A lone tryptophan, set on a β-strand in a surface rich in arginine, marks the binding site on this target, an Arm DNA-binding domain-containing protein from Flavobacteriaceae.

Target sequence: MTIMRTSNTFSVLFWVDPKREVNHHVMIYARITVNQKRVLVSLKQKISIDLWDFQKRRAKGSSTKAKQINHYLDSVKARFFHCYQELTSKGKKLQES

Starting nanobody: QVQLQESGGGLVQAGGSLRVSCAASGRLSRFFAVAWFRQAPGKEREFLAAMEYDGLTEYGDSVRGRFTISRDYAKNSVDLQLDGLRPEDTAVYYCAATYSGWNIRSRKNYDYWGQGTQVTVSS

Predicted structure:
């Protein structure tokens, strides 16, 4: 029996690039890694560079804007994780014989 | 502005080992990746290894199995252990950092560089 998933076979990492700052804002990017293959996605969400927590990879603090951004990031992770789970389940069925 | 500084270079005999360290004035964990490159005279900078902020590592093909990248959170450093050294490993070893999660093997993705530390391997 094969273990379907570990955290090492699927990850979503958020990042911003301070060198691409425009009017004190930066675009949030995600890198999704599935079985060592990487996909870069722009989230079409900007954040003030001063609001970004570079260590935690989310918005700092508990302001309404910070909470909105962090809820969005959480929803992005959840949607991609659901896609990963669905594809892994289908791949498992196709490989059975 | 984060300043990167390499240390630990020197002269070593073939087959020997060295440990080079990359320290920063700010937290290295703020970068998406911290990487080691090297440059021998007359050659372009070559990717050796990278440490991503979540602990994932990647190695260049020429050094896989001989070099090991690690992070020391207490010292705020990213280190490269150089084992099984050969004369062709003689080069200036550079630390580099990027906020970008794309193309971590490419020197062009890295915007922050140290001054380098010389590693010389004698036969």

Numbering is sequential along each chain and follows no antibody scheme. Every structure and binding outcome here comes from prediction, not measurement.

Initially, the nanobody's CDR1 meets that tryptophan, target W15, and the loop carrying F54, Q55 and R57. CDR2 faces target L13, R31 and R38, while CDR3 reaches P18, K19, L40 and F54. Each mutant is made from, and compared with, the best nanobody so far, called the incumbent.

What happens when E52Y replaces a CDR2 acid with an aromatic ring?

Prediction: Computed binding goes up, and this mutant becomes the incumbent. The glutamate's salt bridges to target R31 and R38 give way to a tyrosine that lies against L13 and R31 and hydrogen-bonds to R31. New hydrogen bonds, from binder Y53 to the target F14 backbone and from binder W102 to target D17, may also help.

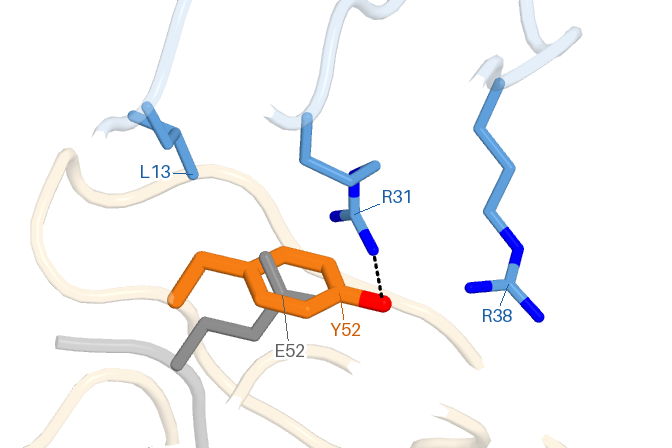
E52Y near target L13, R31 and R38, with the old side chain gray, the new orange and target residues blue. Dashes in these pictures mark polar contacts in a single prediction; only those that persist from model to model count as bonds in the text.

How do R27W, Y53F and L56F fare together?

Prediction: Computed binding drops sharply. Binder W27 rests on target Q55, and position 56 moves from target T9 to T33 and Q36. Binder F53, lacking a hydroxyl, loses the bond to target F14, while binder Y52 loses its bond to R31. No single change can be blamed.

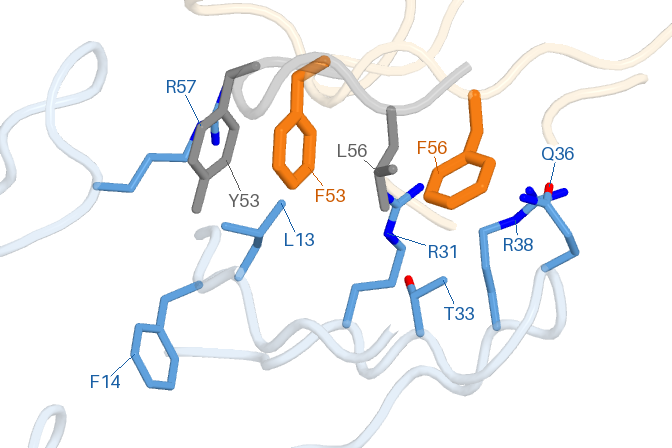
Y53F and L56F near target L13, F14, T33 and Q36.

What follows from Y52L, D54N and Y99S?

Prediction: The set is computed to be very unfavorable. No reliable complex emerges, so the new contacts are unknown. Removing the rings that cover target L13 and R31 (binder Y52) and target P18 and F54 (binder Y99) is a plausible cause.

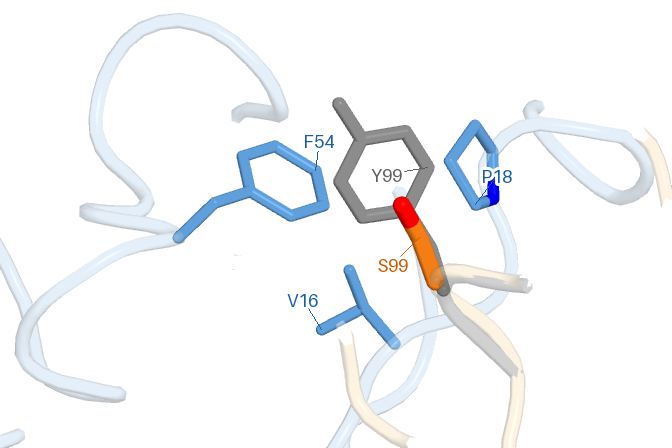
Y99S laid onto the incumbent's pose, near target V16, P18 and F54.

What about F32I, G101E and D111Q?

Prediction: Computed binding falls steeply, and the mutant cannot be placed with confidence. In the incumbent, F32 sits against target L13, W15 and R31, D111 pairs with target K19, and G101 grazes W15. Lost packing, lost charge pairing or crowding could each contribute.

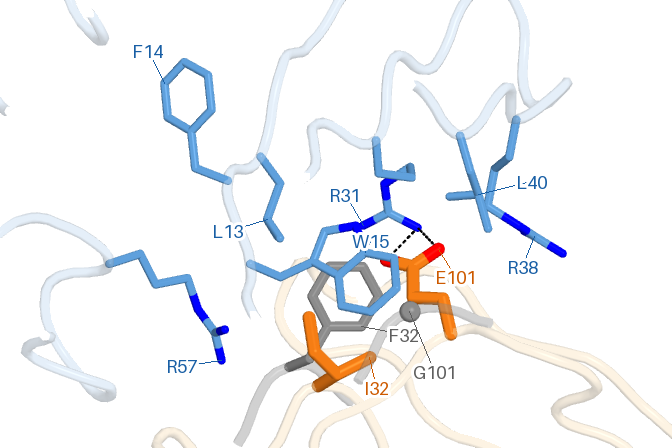
F32I and G101E near target L13, W15 and R31.

How does the aromatic trio R30Y, F31W and G101Y do?

Prediction: It is computed to be strongly unfavorable, with no trustworthy pose. Binder R30 and F31 normally hold target R57 through backbone hydrogen bonds. Bulky rings might disturb that arrangement or crowd target W15 from position 101.

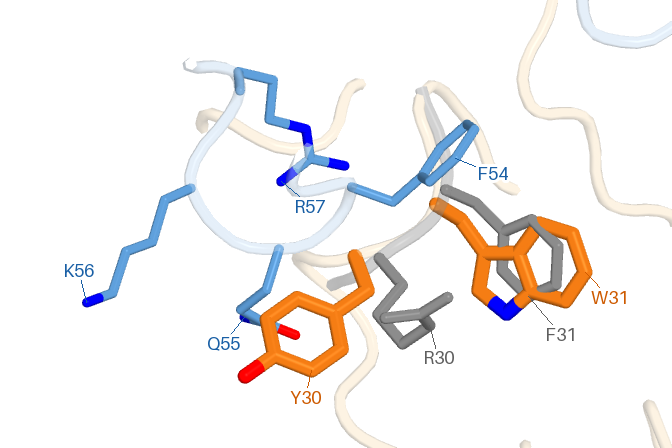
R30Y and F31W laid onto the incumbent's pose, near target F54, Q55 and R57.

What does Y53V do alone?

Prediction: Computed binding holds about level, so the incumbent stays. Valine still touches target L13 and R57 but drops the bond to F14. Binder Y52 loosens from L13 and R31, while binder D54 gains a salt bridge to R31 and binder Y52 and L56 reach target R38, perhaps compensating.

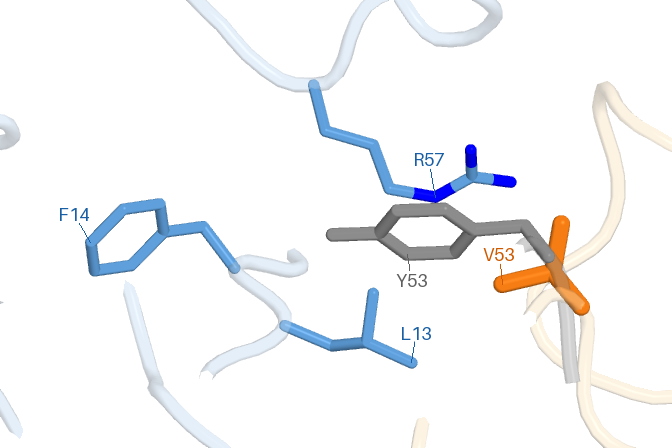
Y53V near target L13, F14 and R57.

Where do Y52W, L56E and Y99R lead?

Prediction: Computed binding goes far down, leaving the pose uncertain. The changes enlarge the ring beside target L13 and R31 and put charges where uncharged side chains meet target T9, P18 and F54. Any of these could fit poorly.

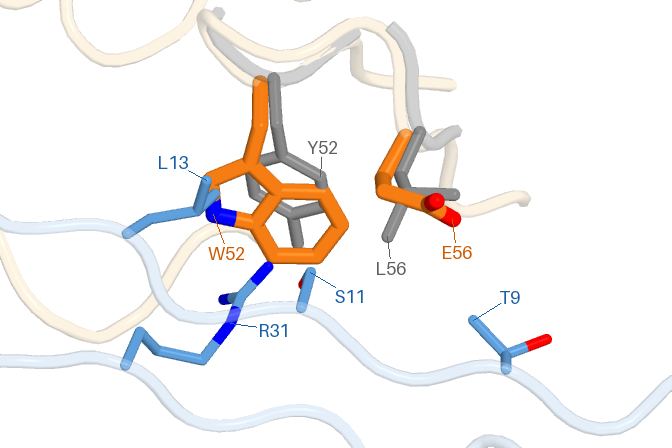
Y52W and L56E laid onto the incumbent's pose, near target T9, L13 and R31.

What if Y53V comes with E58D and W102F?

Prediction: Computed binding rises, and all three are carried forward. Binder D58 forms a salt bridge with target R38, where E58 had no steady partner. Binder F102 gives up the hydrogen bond to target D17 but keeps W15, R20 and Y29 and adds L40. Since Y53V alone is neutral, the gain probably involves one or both of the others.

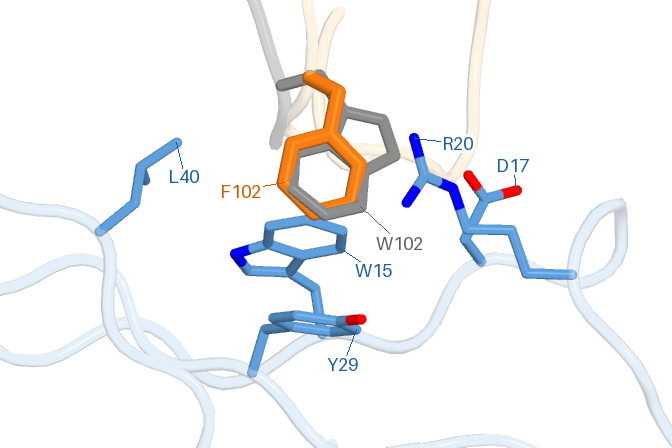
W102F near target W15, D17, R20, Y29 and L40.

Does R27K in CDR1 matter?

Prediction: Computed binding is essentially unchanged, and R27 stays. Arginine leans on target Q55 whereas lysine only brushes it, suggesting that this contact contributes little.

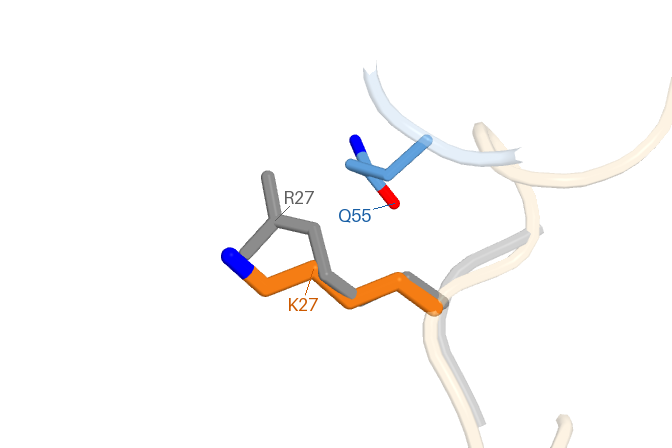
R27K beside target Q55.

What comes of lengthening a CDR2 acid with D54E?

Prediction: The change is computed to be highly unfavorable. Glutamate keeps the contact with target L13 and the salt bridge to R31, but binder D58 loses its bridge to target R38. The extra methylene may upset the spacing of neighboring acids.

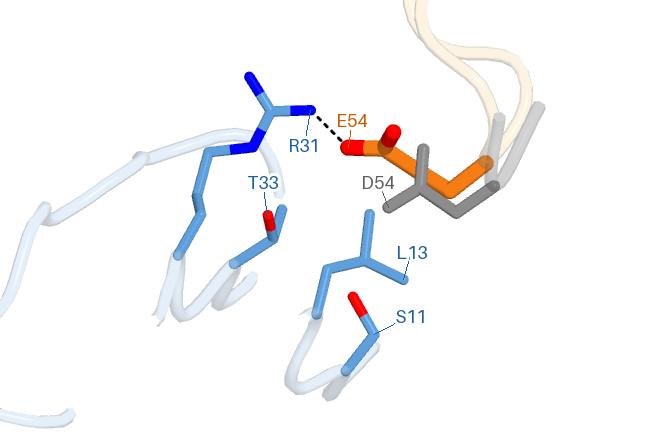
D54E near target S11, L13, R31 and T33.

And F31H in CDR1?

Prediction: Computed binding goes down sharply. The backbone hydrogen bond to target R57 survives, yet binder D58 again parts from target R38. The local contacts do not explain this; the phenylalanine may support the nanobody's loop shape.

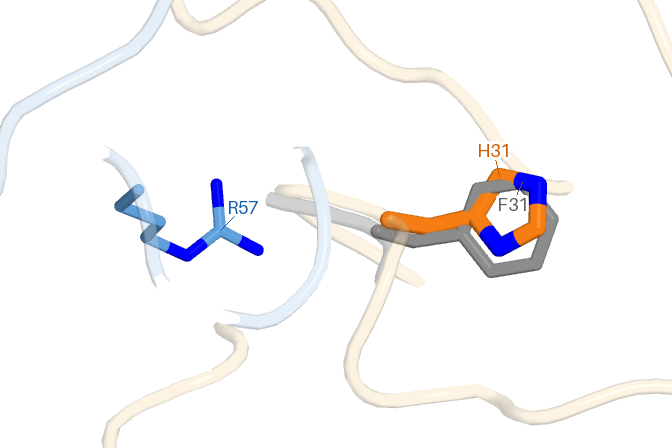
F31H beside target R57.

What is the effect of R30I, Y52D and R105L?

Prediction: The combination is computed to be favorable and becomes the incumbent. Binder D52 replaces packing on target R31 with salt bridges to R31 and R38. Binder I30 preserves the contacts with target F54, Q55 and R57, and position 105 has no steady contact either way. A less positive nanobody may suit this basic site, though the credit cannot be divided.

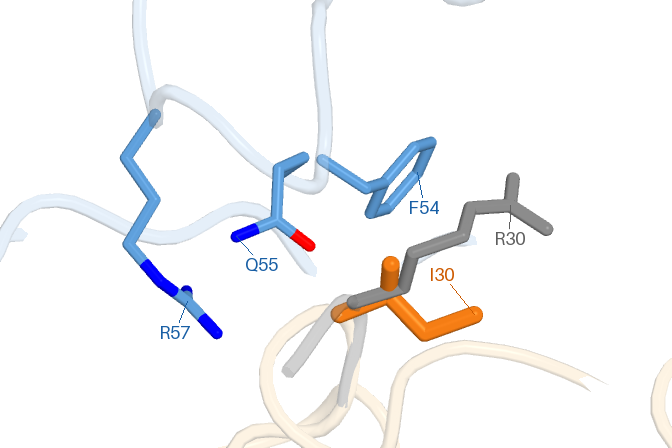
R30I near target F54, Q55 and R57.

How does L56M in CDR2 compare?

Prediction: Computed binding stays about the same, and leucine is retained. Methionine keeps target R38 and extends to T33 and Q36, so touching more surface brings no evident gain here.

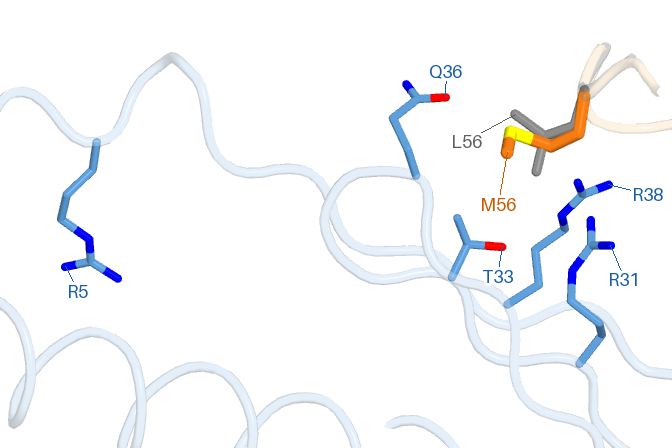
L56M near target T33, Q36 and R38.

What results from F32L, V53Y and Y99F?

Prediction: There is a large fall in computed binding. Binder L32 keeps target L13 and W15 but loses R31, binder Y53 regains R57, and binder F99 still covers target P18 and F54. The missing ring at 32 is a suspect, but is not tested alone.

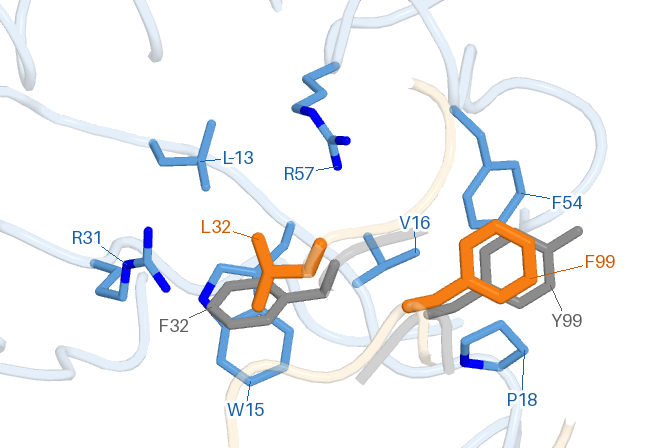
F32L and Y99F near target L13, W15, P18, R31 and F54.

How about I30G, L56R and D58E?

Prediction: Together they are computed to be very unfavorable. Glycine scarcely reaches target F54, Q55 and R57, binder R56 brings positive charge close to target R31 and R38, and binder E58 loses the salt bridge to R38. Each is a plausible cost.

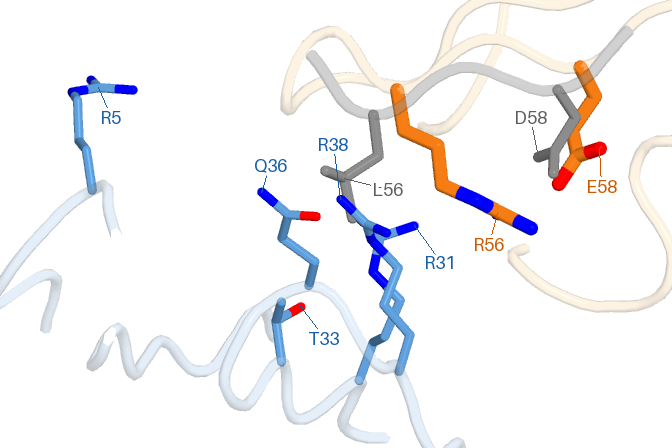
L56R and D58E near target R31, Q36 and R38.

What do D52W, Y99I and F102V bring?

Prediction: Computed binding declines steeply. Binder W52 touches target R31 but cannot form salt bridges, and binder V102 retains only W15, losing target R20, Y29 and L40. Binder I99 still meets target P18 and F54, while binder I30 loses its backbone bond to R57. Lost charge pairing and packing probably both count.

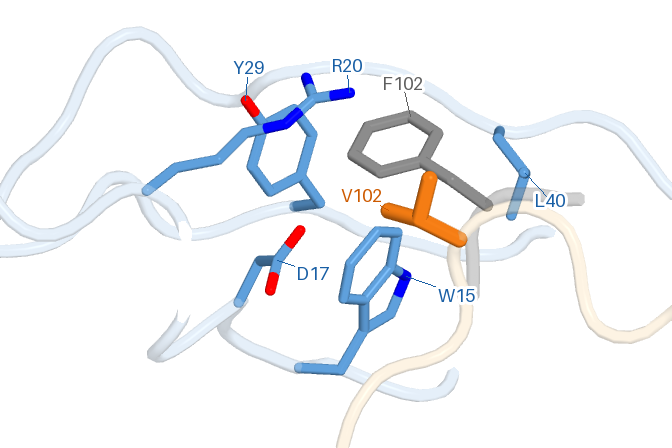
F102V near target W15, R20, Y29 and L40.

What happens with D52E, V53Q and K108D?

Prediction: Computed binding goes down, and the incumbent stands. Binder E52 keeps the bridges to target R31 and R38, Q53 adds contact with target R57, and position 108 still only skims target K19. Binder D54 loses its bridge to R31, possibly displaced by its longer neighbors.

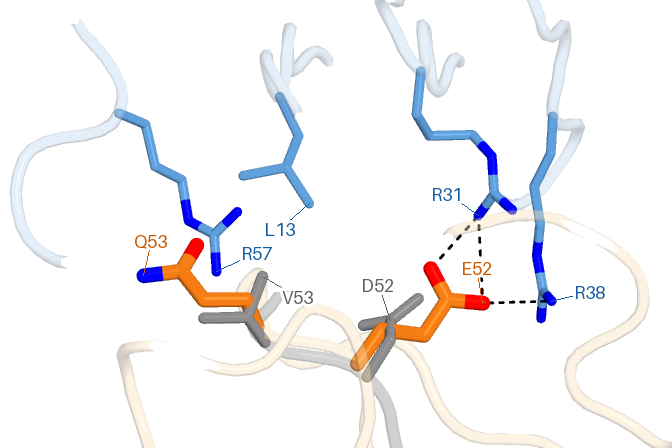
D52E and V53Q near target L13, R31, R38 and R57.

The best design overall carries R30I, E52D, Y53V, E58D, W102F and R105L, and its computed binding is far better than the starting nanobody's.

Final sequence: QVQLQESGGGLVQAGGSLRVSCAASGRLSIFFAVAWFRQAPGKEREFLAAMDVDGLTDYGDSVRGRFTISRDYAKNSVDLQLDGLRPEDTAVYYCAATYSGFNILSRKNYDYWGQGTQVTVSS

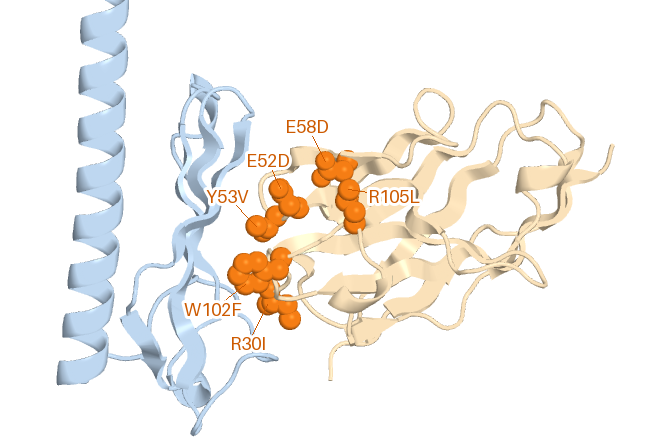
The final complex, with the target pale blue, the binder pale orange and side chains that differ from the start as orange spheres.

The predictions favor short acids at binder positions 52, 54 and 58, facing target R31 and R38, although tyrosine also serves at 52. They favor aromatic packing around these charges: binder F32 on target L13, W15 and R31, binder Y99 on target P18 and F54, and binder F102 on target W15, R20, Y29 and L40. The favored designs also keep binder F31, the CDR1 backbone bonds to target R57, and binder D111 opposite target K19.

Binder positions 27, 53 and 56 tolerate lysine, valine and methionine, respectively. The predictions argue directly against glutamate at 54 and histidine at 31. From combined changes only, they also discourage removing the rings at 32, 99 or 102, enlarging G101, cutting position 30 to glycine, or placing positive charge beside the target's arginines.